Q: How does a binder cover a greasy patch of helices while satisfying the polar and charged groups in and around it? That is the problem at this site on a bacterial Fic family protein.

The target: MERDDSFKSSISTIYQSFGGNHLYPTLEDKASALLYFIVKNHSFIDGNKRIGATIFLYFLEKNNALYKNGKERINNDALATLTILVATSRPEDKDIMMQLIKTIIQ

The starting nanobody: QLQLVESGGGLVQAGGSLRLSCTASGSIIGAGWFRQGPGKEREFVAYIIFSSGSIYYADSVKGRFTISRDNAKNTLYLQMNSLKSEDTAVYYCAAVAIGSEPYFAVWGKGTRVTVSS

Folding the sequences together gives this model.
């Protein structure tokens, strides 16, 4: 399906851009990088922000990681706040944004 | 335009406590505290999502720091207990504005906390 092909292409491109999976060893590292770079590398209007958020949630789902200890790792309000914070952040705030995303999903 | 004003920083002995305040001039949907210690990168401390009340802490401060808010005063607080020298930093408030497009994040100018041994 068109979404699957776009998802695979986006993930492959992101990891290649950053030297591959070894820079993001944990699931949480990979997920935080995915959300950060999709949001930063695409101009998002309100509708397009959902693409980044959707790809991020799909990544967690495919890795059986939407839940931890029976609880959702992230709810819609937190995801909305994160996408806005990342989209408006300075480039030098990359590590701080990834720290926040990892904290929210762990 | 949204503005954030931090206060409450100062000099305190290790083991002591301080309470930081951050007052917002407009409507926000989430806010938090970040800090930058001497010679270090800025790091996440605590964050709260206003609609759900969900609260998140960095591991380094869990159990010692408490984030809270007073909606009537449009003010965010950070209660810092059991302070360590490693907590010495400039503490920044950051918030995500709600309203018409585009949504944006704003940072305060910071308040200095020095923890003496």
């Amino acid at each position: 399906m068109e979404r699957d092909d776009s998802f695979k292409s986006s993930i492959s491109t992101i990891y290649q851009s950053f030297g591959g999976n070894h820079l993001y060893p944990t699931l949480e590292d990979k997920a935080s990088a995915l959300l950060y770079f999709i949001v930063k590398n695409h101009s998002f209007i309100d509708g397009n922000k959902r693409i980044g958020a959707t790809i991020f949630l799909y990544f967690l789902e495919k890795n059986n990681a939407l839940y931890k200890n029976g609880k959702e790792r992230i709810n819609n309000d937190a995801l909305a706040t994160l996408t806005i914070l990342v989209a408006t952040s300075r480039p030098e705030d990359k590590d701080i944004m990834m720290q926040l995303i990892k904290t929210i999903i762990q | 335009q949204l503005q954030l004003v931090e206060s409450g920083g100062g000099l305190v002995q290790a083991g002591g406590s301080l309470r930081l305040s951050c007052t917002a001039s407009g409507s926000i949907i989430g806010a938090g505290w970040f800090r930058q210690g001497p010679g270090k990168e800025r790091e996440f401390v605590a964050y709260i999502i206003f609609s759900s009340g969900s609260i998140y802490y960095a591991d380094s401060v869990k159990g010692r720091f408490t984030i809270s808010r007073d909606n009537a005063k449009n003010t965010l607080y950070l209660q810092m207990n059991s302070l360590k020298s490693e907590d010495t930093a400039v503490y920044y408030c950051a918030a995500v504005a709600i309203g018409s497009e585009p949504y944006f994040a704003v940072w305060g100018k910071g308040t200095r906390v020095t923890v003496s041994s």

A: The structures here are computed, so read every binding outcome as a prediction, not a measurement. Numbering runs sequentially along each chain rather than by an antibody scheme, and all mutations are in the binder.

Q: Take I49Y, G99A, E101R and P102D. Ile49 rests against target Asp77, Ala78 and Thr81, Glu101 lies near target Asp46, and the others make no lasting contact. Is binding kept, gained or lost?

A: Likely lost, and the variant cannot be placed reliably. Tyrosine may crowd position 49, outweighing any relief of charge repulsion at 101.

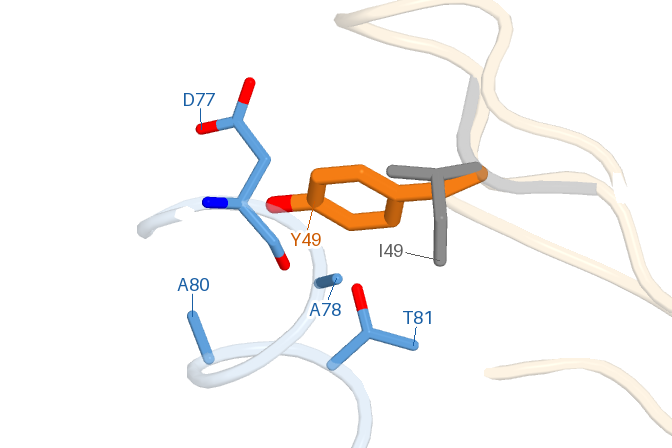
I49Y is laid onto the earlier pose, with the old side chain gray, the new one orange, and target Asp77, Ala78, Ala80 and Thr81 blue. Here and below, any dashes link polar atoms that lie close in one sampled model; the text counts only contacts that most of the models share.

Q: Would V96R with F104T bind better or worse? Val96 sits against target Thr81, Ile84 and Leu85, while Phe104 grazes target Ile84 and Thr88.

A: Far worse, by prediction, with no dependable pose. Arginine probably forces bulk and charge onto a largely nonpolar surface.

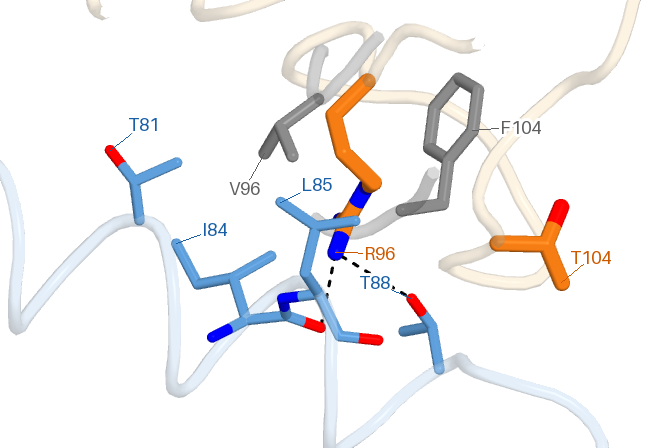
V96R and F104T appear with target Thr81, Ile84, Leu85 and Thr88.

Q: Is the complex favoured by G30S, I49L, E101R and A105L? Gly30 has no steady partner, Ile49 and Glu101 sit as before, and Ala105 meets target Leu85 while its backbone hydrogen-bonds to target Thr88.

A: Predicted formation is about unchanged, so the start remains the working design. Ser30 brushes target Thr81, Arg101 has no partner, and Leu105 meets target Leu85 and Ser89. However, Leu49 loses target Asp77, Val96 loses target Thr81, and the Thr88 bond goes. Gains and losses may cancel.

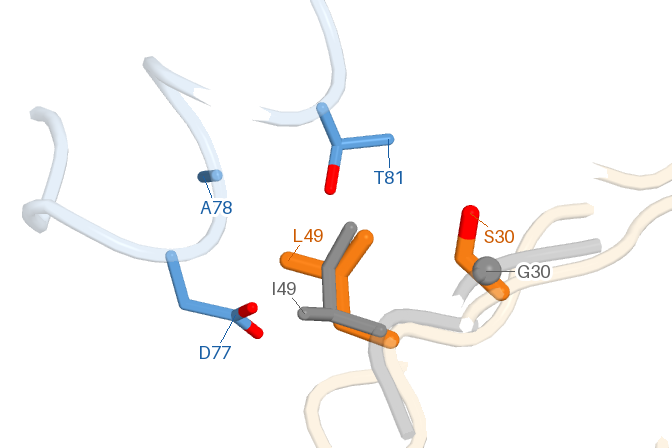
I49L and G30S appear with target Asp77, Ala78 and Thr81.

Q: Do Y47M, Y56R, Y103A and F104N make a stronger binder? Tyr47 covers target Thr81, Leu85 and Leu100, Tyr56 meets target Ile104, and Tyr103 meets target Ile84, which Phe104 skims.

A: No, weaker in the model, and its placement is uncertain. Removing four aromatic rings plausibly sacrifices hydrophobic contact.

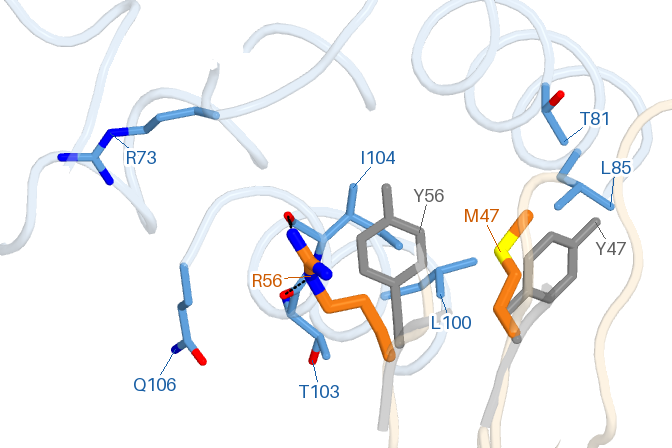
Y47M and Y56R appear with target residues including Thr81, Leu85, Leu100 and Ile104.

Q: Do S52L, Y56F, V96F and Y103Q push affinity up or down? Ser52 skims target Asn75 and Asp77, Tyr56 meets target Ile104, and Val96 and Tyr103 share target Ile84.

A: Sharply down, as predicted, with no clear binding mode. Phenylalanine may be too large for valine's space, though its effect is not isolated.

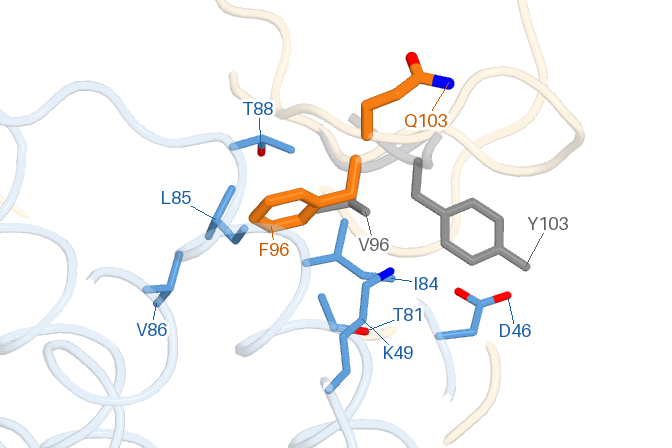
V96F and Y103Q are laid onto the earlier pose near target Lys49, Thr81, Ile84 and Leu85.

Q: What happens to binding with just I49L and A105L, replacing the isoleucine at target Asp77, Ala78 and Thr81 and the alanine at target Leu85 and Thr88?

A: It is likely to fall, and no trustworthy pose emerges. Both leucines appeared in the neutral third step, so G30S, E101R or both may have offset their cost there.

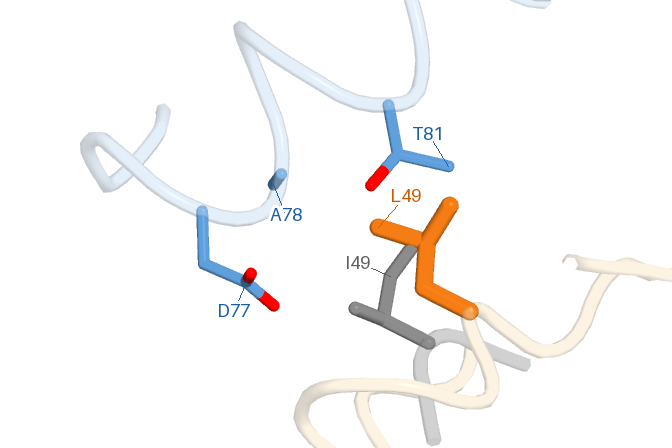
I49L appears with target Asp77, Ala78 and Thr81.

Q: Is Y56S, E101Q, Y103F and A105N a better or worse combination? The old residues lie by target Ile104, Asp46, Ile84 and Leu85, respectively.

A: Much worse; predicted binding drops steeply. The new contacts are unresolved, but polar side chains at 56 and 105 may cover their greasy neighbours poorly.

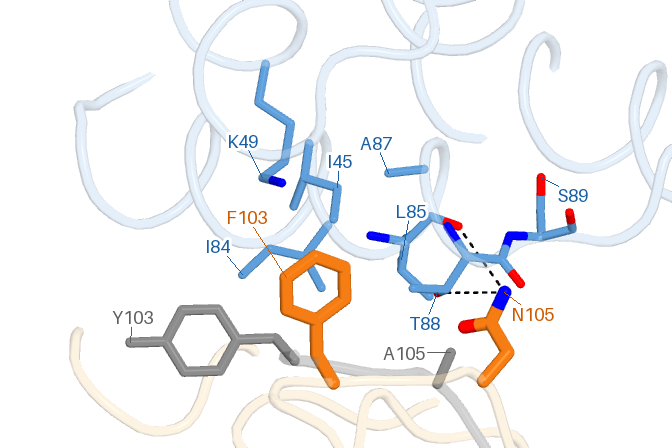
A105N and Y103F appear with target residues including Lys49, Ile84, Leu85 and Thr88.

Q: Do I98V, S100G, P102D and Y103L favour the complex? Of these, only Tyr103 has a steady partner, target Ile84.

A: It is predicted to be disfavoured, with no settled arrangement. Losing proline and adding glycine could loosen the binder's loop, making it costlier to order.

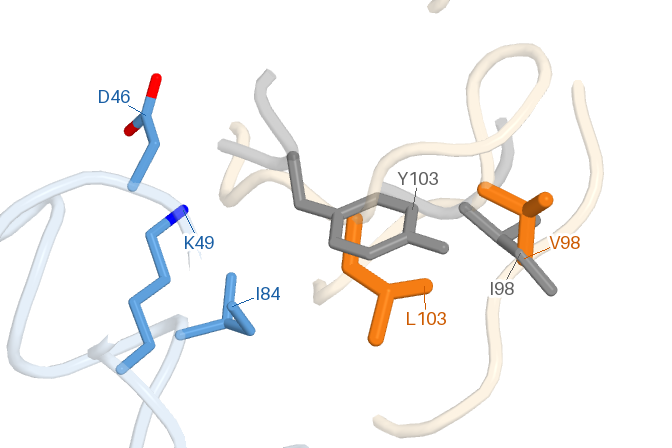
Y103L and I98V appear with target Asp46, Lys49 and Ile84.

Q: Is G30S with F104Y stronger? Gly30 has no regular contact, and Phe104 only grazes target Ile84 and Thr88.

A: Yes, predicted to be far stronger, and it becomes the working design. Ser30 nestles against target Thr81 and hydrogen-bonds to it, while Tyr104 merely brushes target Ile84. Pairing the threonine's hydroxyl is the likelier explanation, though the two mutations are not separated.

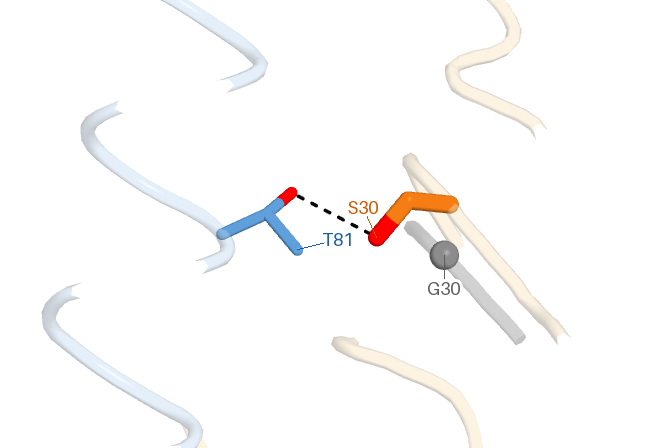
G30S appears with target Thr81.

Q: Which way do I49L and Y56N move affinity from there? Ile49 still meets target Asp77, Ala78 and Thr81, and Tyr56 now covers target Thr103 and Ile104.

A: A long way down in the model. Leu49 trades target Asp77 for Ile104, Ser51 moves against that aspartate, and Asn56 keeps tyrosine's neighbours. Altered branching and a smaller, polar amide may fit less snugly.

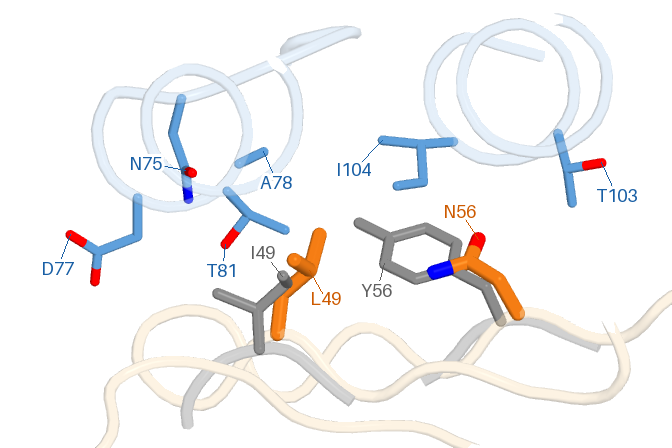
I49L and Y56N appear with target residues including Asp77, Thr81, Thr103 and Ile104.

Q: Do I49Y and S52T keep, gain or lose binding? Ile49 has those same partners, and Ser52 lightly touches target Asn75.

A: They are likely to lose a great deal, leaving no credible pose. Tyrosine again may be too bulky at 49.

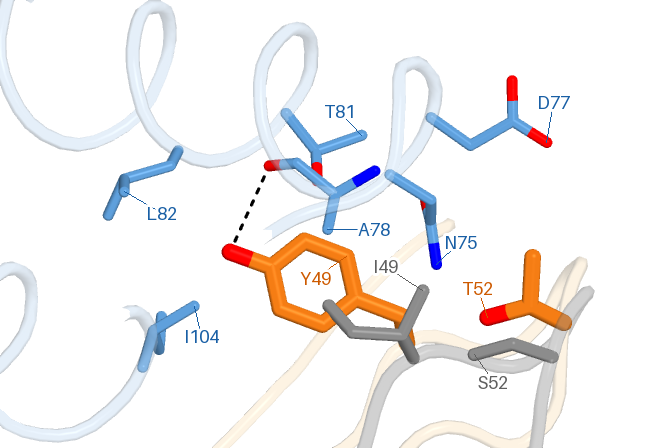
I49Y and S52T appear with target residues including Asn75, Asp77, Ala78 and Thr81.

Q: Is binding better or worse with I49F, I98Y, G99R and Y103E? Ile49 sits as before, Ile98 and Gly99 lack steady partners, and Tyr103 lies on target Ala80 and Ile84.

A: Neither; it is predicted to be about the same, so the working design stays. Glu103 forms a salt bridge with target Lys49, and Phe49 meets target Ala78 and Ile104. Binder Ile29, Phe44 and Ala105 gain contacts, but Ser30 and Tyr47 lose target Thr81, perhaps cancelling the benefit.

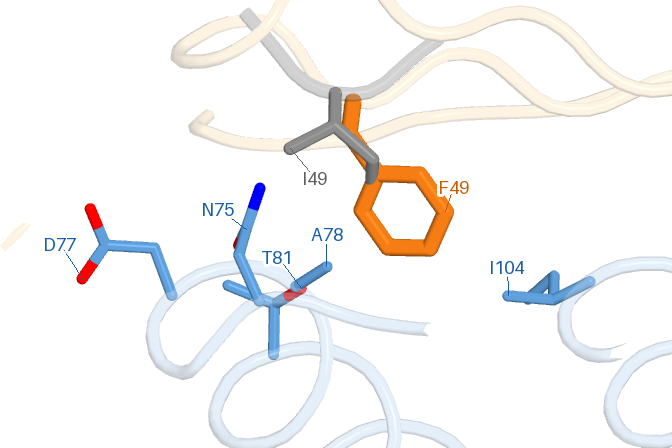
I49F appears with target Asn75, Asp77, Ala78, Thr81 and Ile104.

Q: Do I29L and Y56K favour the complex? Ile29 skims target Asp77 and Thr81, and Tyr56 covers target Thr103 and Ile104.

A: Modelled formation is essentially unaffected, and neither is kept. Leu29 and Ser51 lean on target Asp77, while Lys56 retains tyrosine's partners and hydrogen-bonds to the backbone of target Gln106. Its long carbon chain may stand in for the ring.

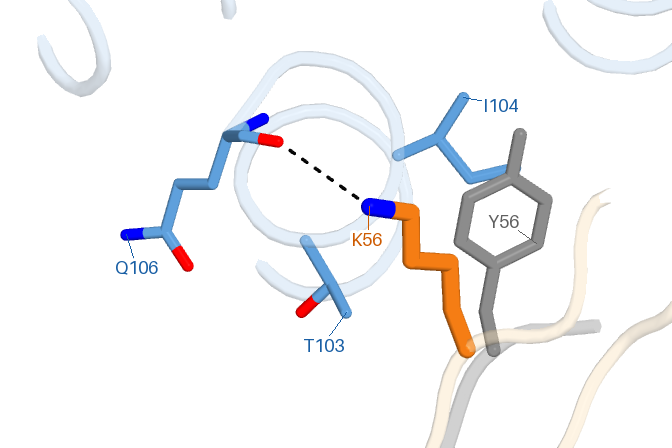
Y56K appears with target Thr103, Ile104 and Gln106.

Q: Does affinity rise or fall with S51T, Y56F, V96E and P102E? Ser51 hydrogen-bonds to target Asp77, Tyr56 sits as before, Val96 meets target Thr81, Ile84 and Leu85, and Pro102 has no steady partner.

A: It is expected to fall steeply, with no reliable geometry. Burying glutamate against nonpolar side chains is a plausible cause.

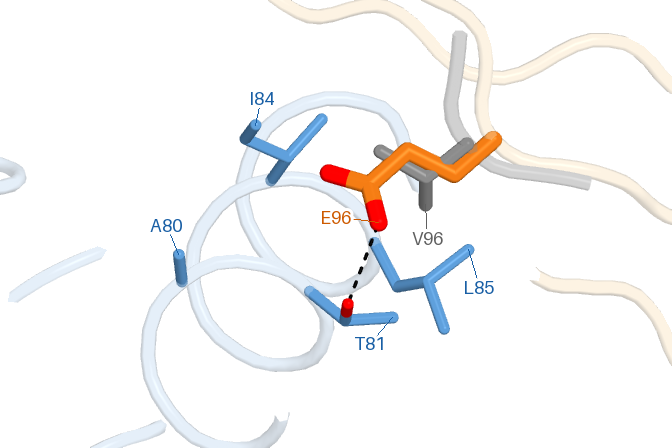
V96E appears with target Ala80, Thr81, Ile84 and Leu85.

Q: Do I28T, I98Y, G99R and Y103E give a stronger binder? Only Tyr103 has lasting contacts, with target Ala80 and Ile84.

A: Yes, stronger by prediction, and this becomes the working design. Glu103 pairs with target Lys49 while staying against target Ile84; the other three make no steady contact. The salt bridge probably pays off now that Ile49 and the Ser30 bond remain, although the other mutations could contribute.

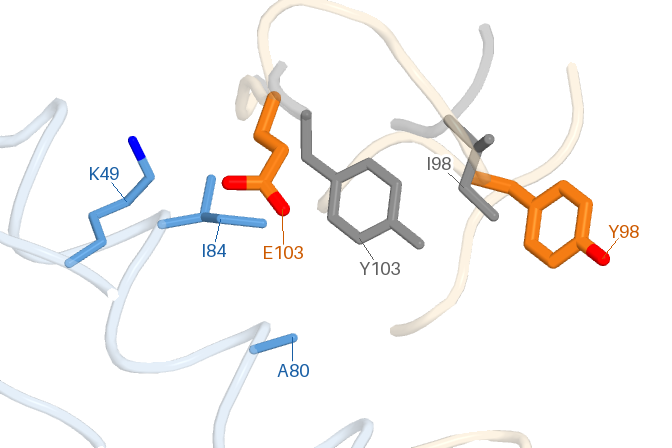
Y103E and I98Y appear with target Lys49, Ala80 and Ile84.

Q: Do I49V and S51Y push affinity up or down? Ile49 touches target Asp77, Ala78 and Thr81, and Ser51 now hydrogen-bonds to target Asn75 and Asp77.

A: Down, in the model. Tyr51 rests on target Asp77 without serine's hydrogen bonds, and Val49, Tyr47 and Val96 all miss target Thr81. Tyr56 also loses target Thr103. These losses seem to outweigh contacts gained by binder Phe44 and Ala105.

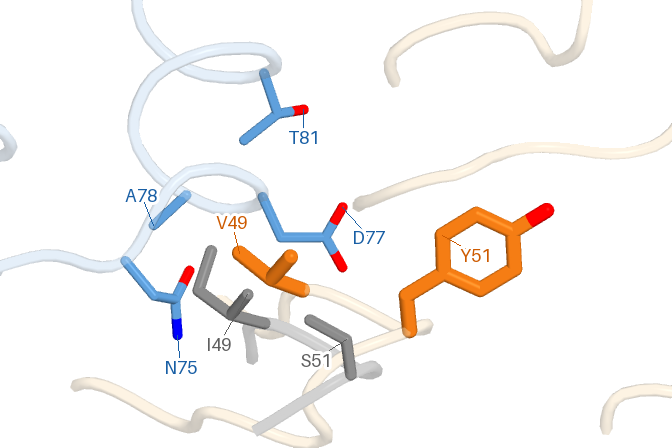
I49V and S51Y appear with target Asn75, Asp77, Ala78 and Thr81.

Q: Which design comes out best overall?

A: The one carrying I28T, G30S, I98Y, G99R, Y103E and F104Y. It is predicted to bind far better than the start, with moderate confidence in its interface.

Its sequence: QLQLVESGGGLVQAGGSLRLSCTASGSTISAGWFRQGPGKEREFVAYIIFSSGSIYYADSVKGRFTISRDNAKNTLYLQMNSLKSEDTAVYYCAAVAYRSEPEYAVWGKGTRVTVSS

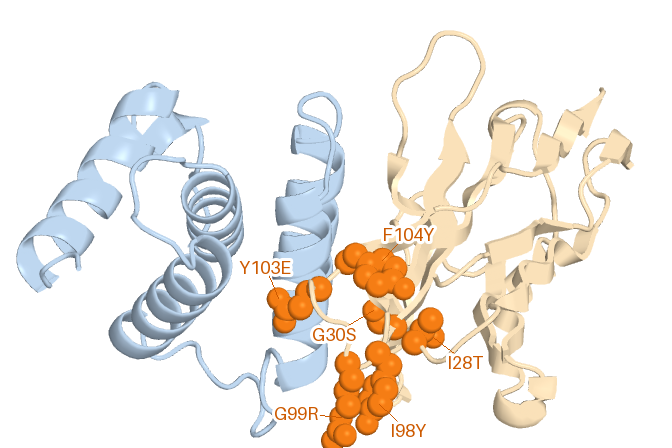
The final complex shows the target in pale blue, the binder in pale orange, and side chains changed from the start as orange spheres.

Q: So what does this target want from a binder?

A: The predictions favour a hydrophobic centre with well-matched polar partners. Binder Tyr47, Ile49 and Val96 cover the target surface around Thr81 and Leu85, while binder Phe34, Phe44 and Tyr56 follow the target helix from Ile96 to Ile104. Small hydroxyls suit binder positions 30 and 51, the first bonding to target Thr81 and the second to target Asn75 and Asp77. Glutamate at binder 103 complements target Lys49.

The predictions discourage charge or bulk at binder 96, a large ring at 51, and short polar residues at 56, where lysine seems tolerated. No variant replacing binder Ile49 comes out ahead. Because every step changes several residues, these preferences remain inferences.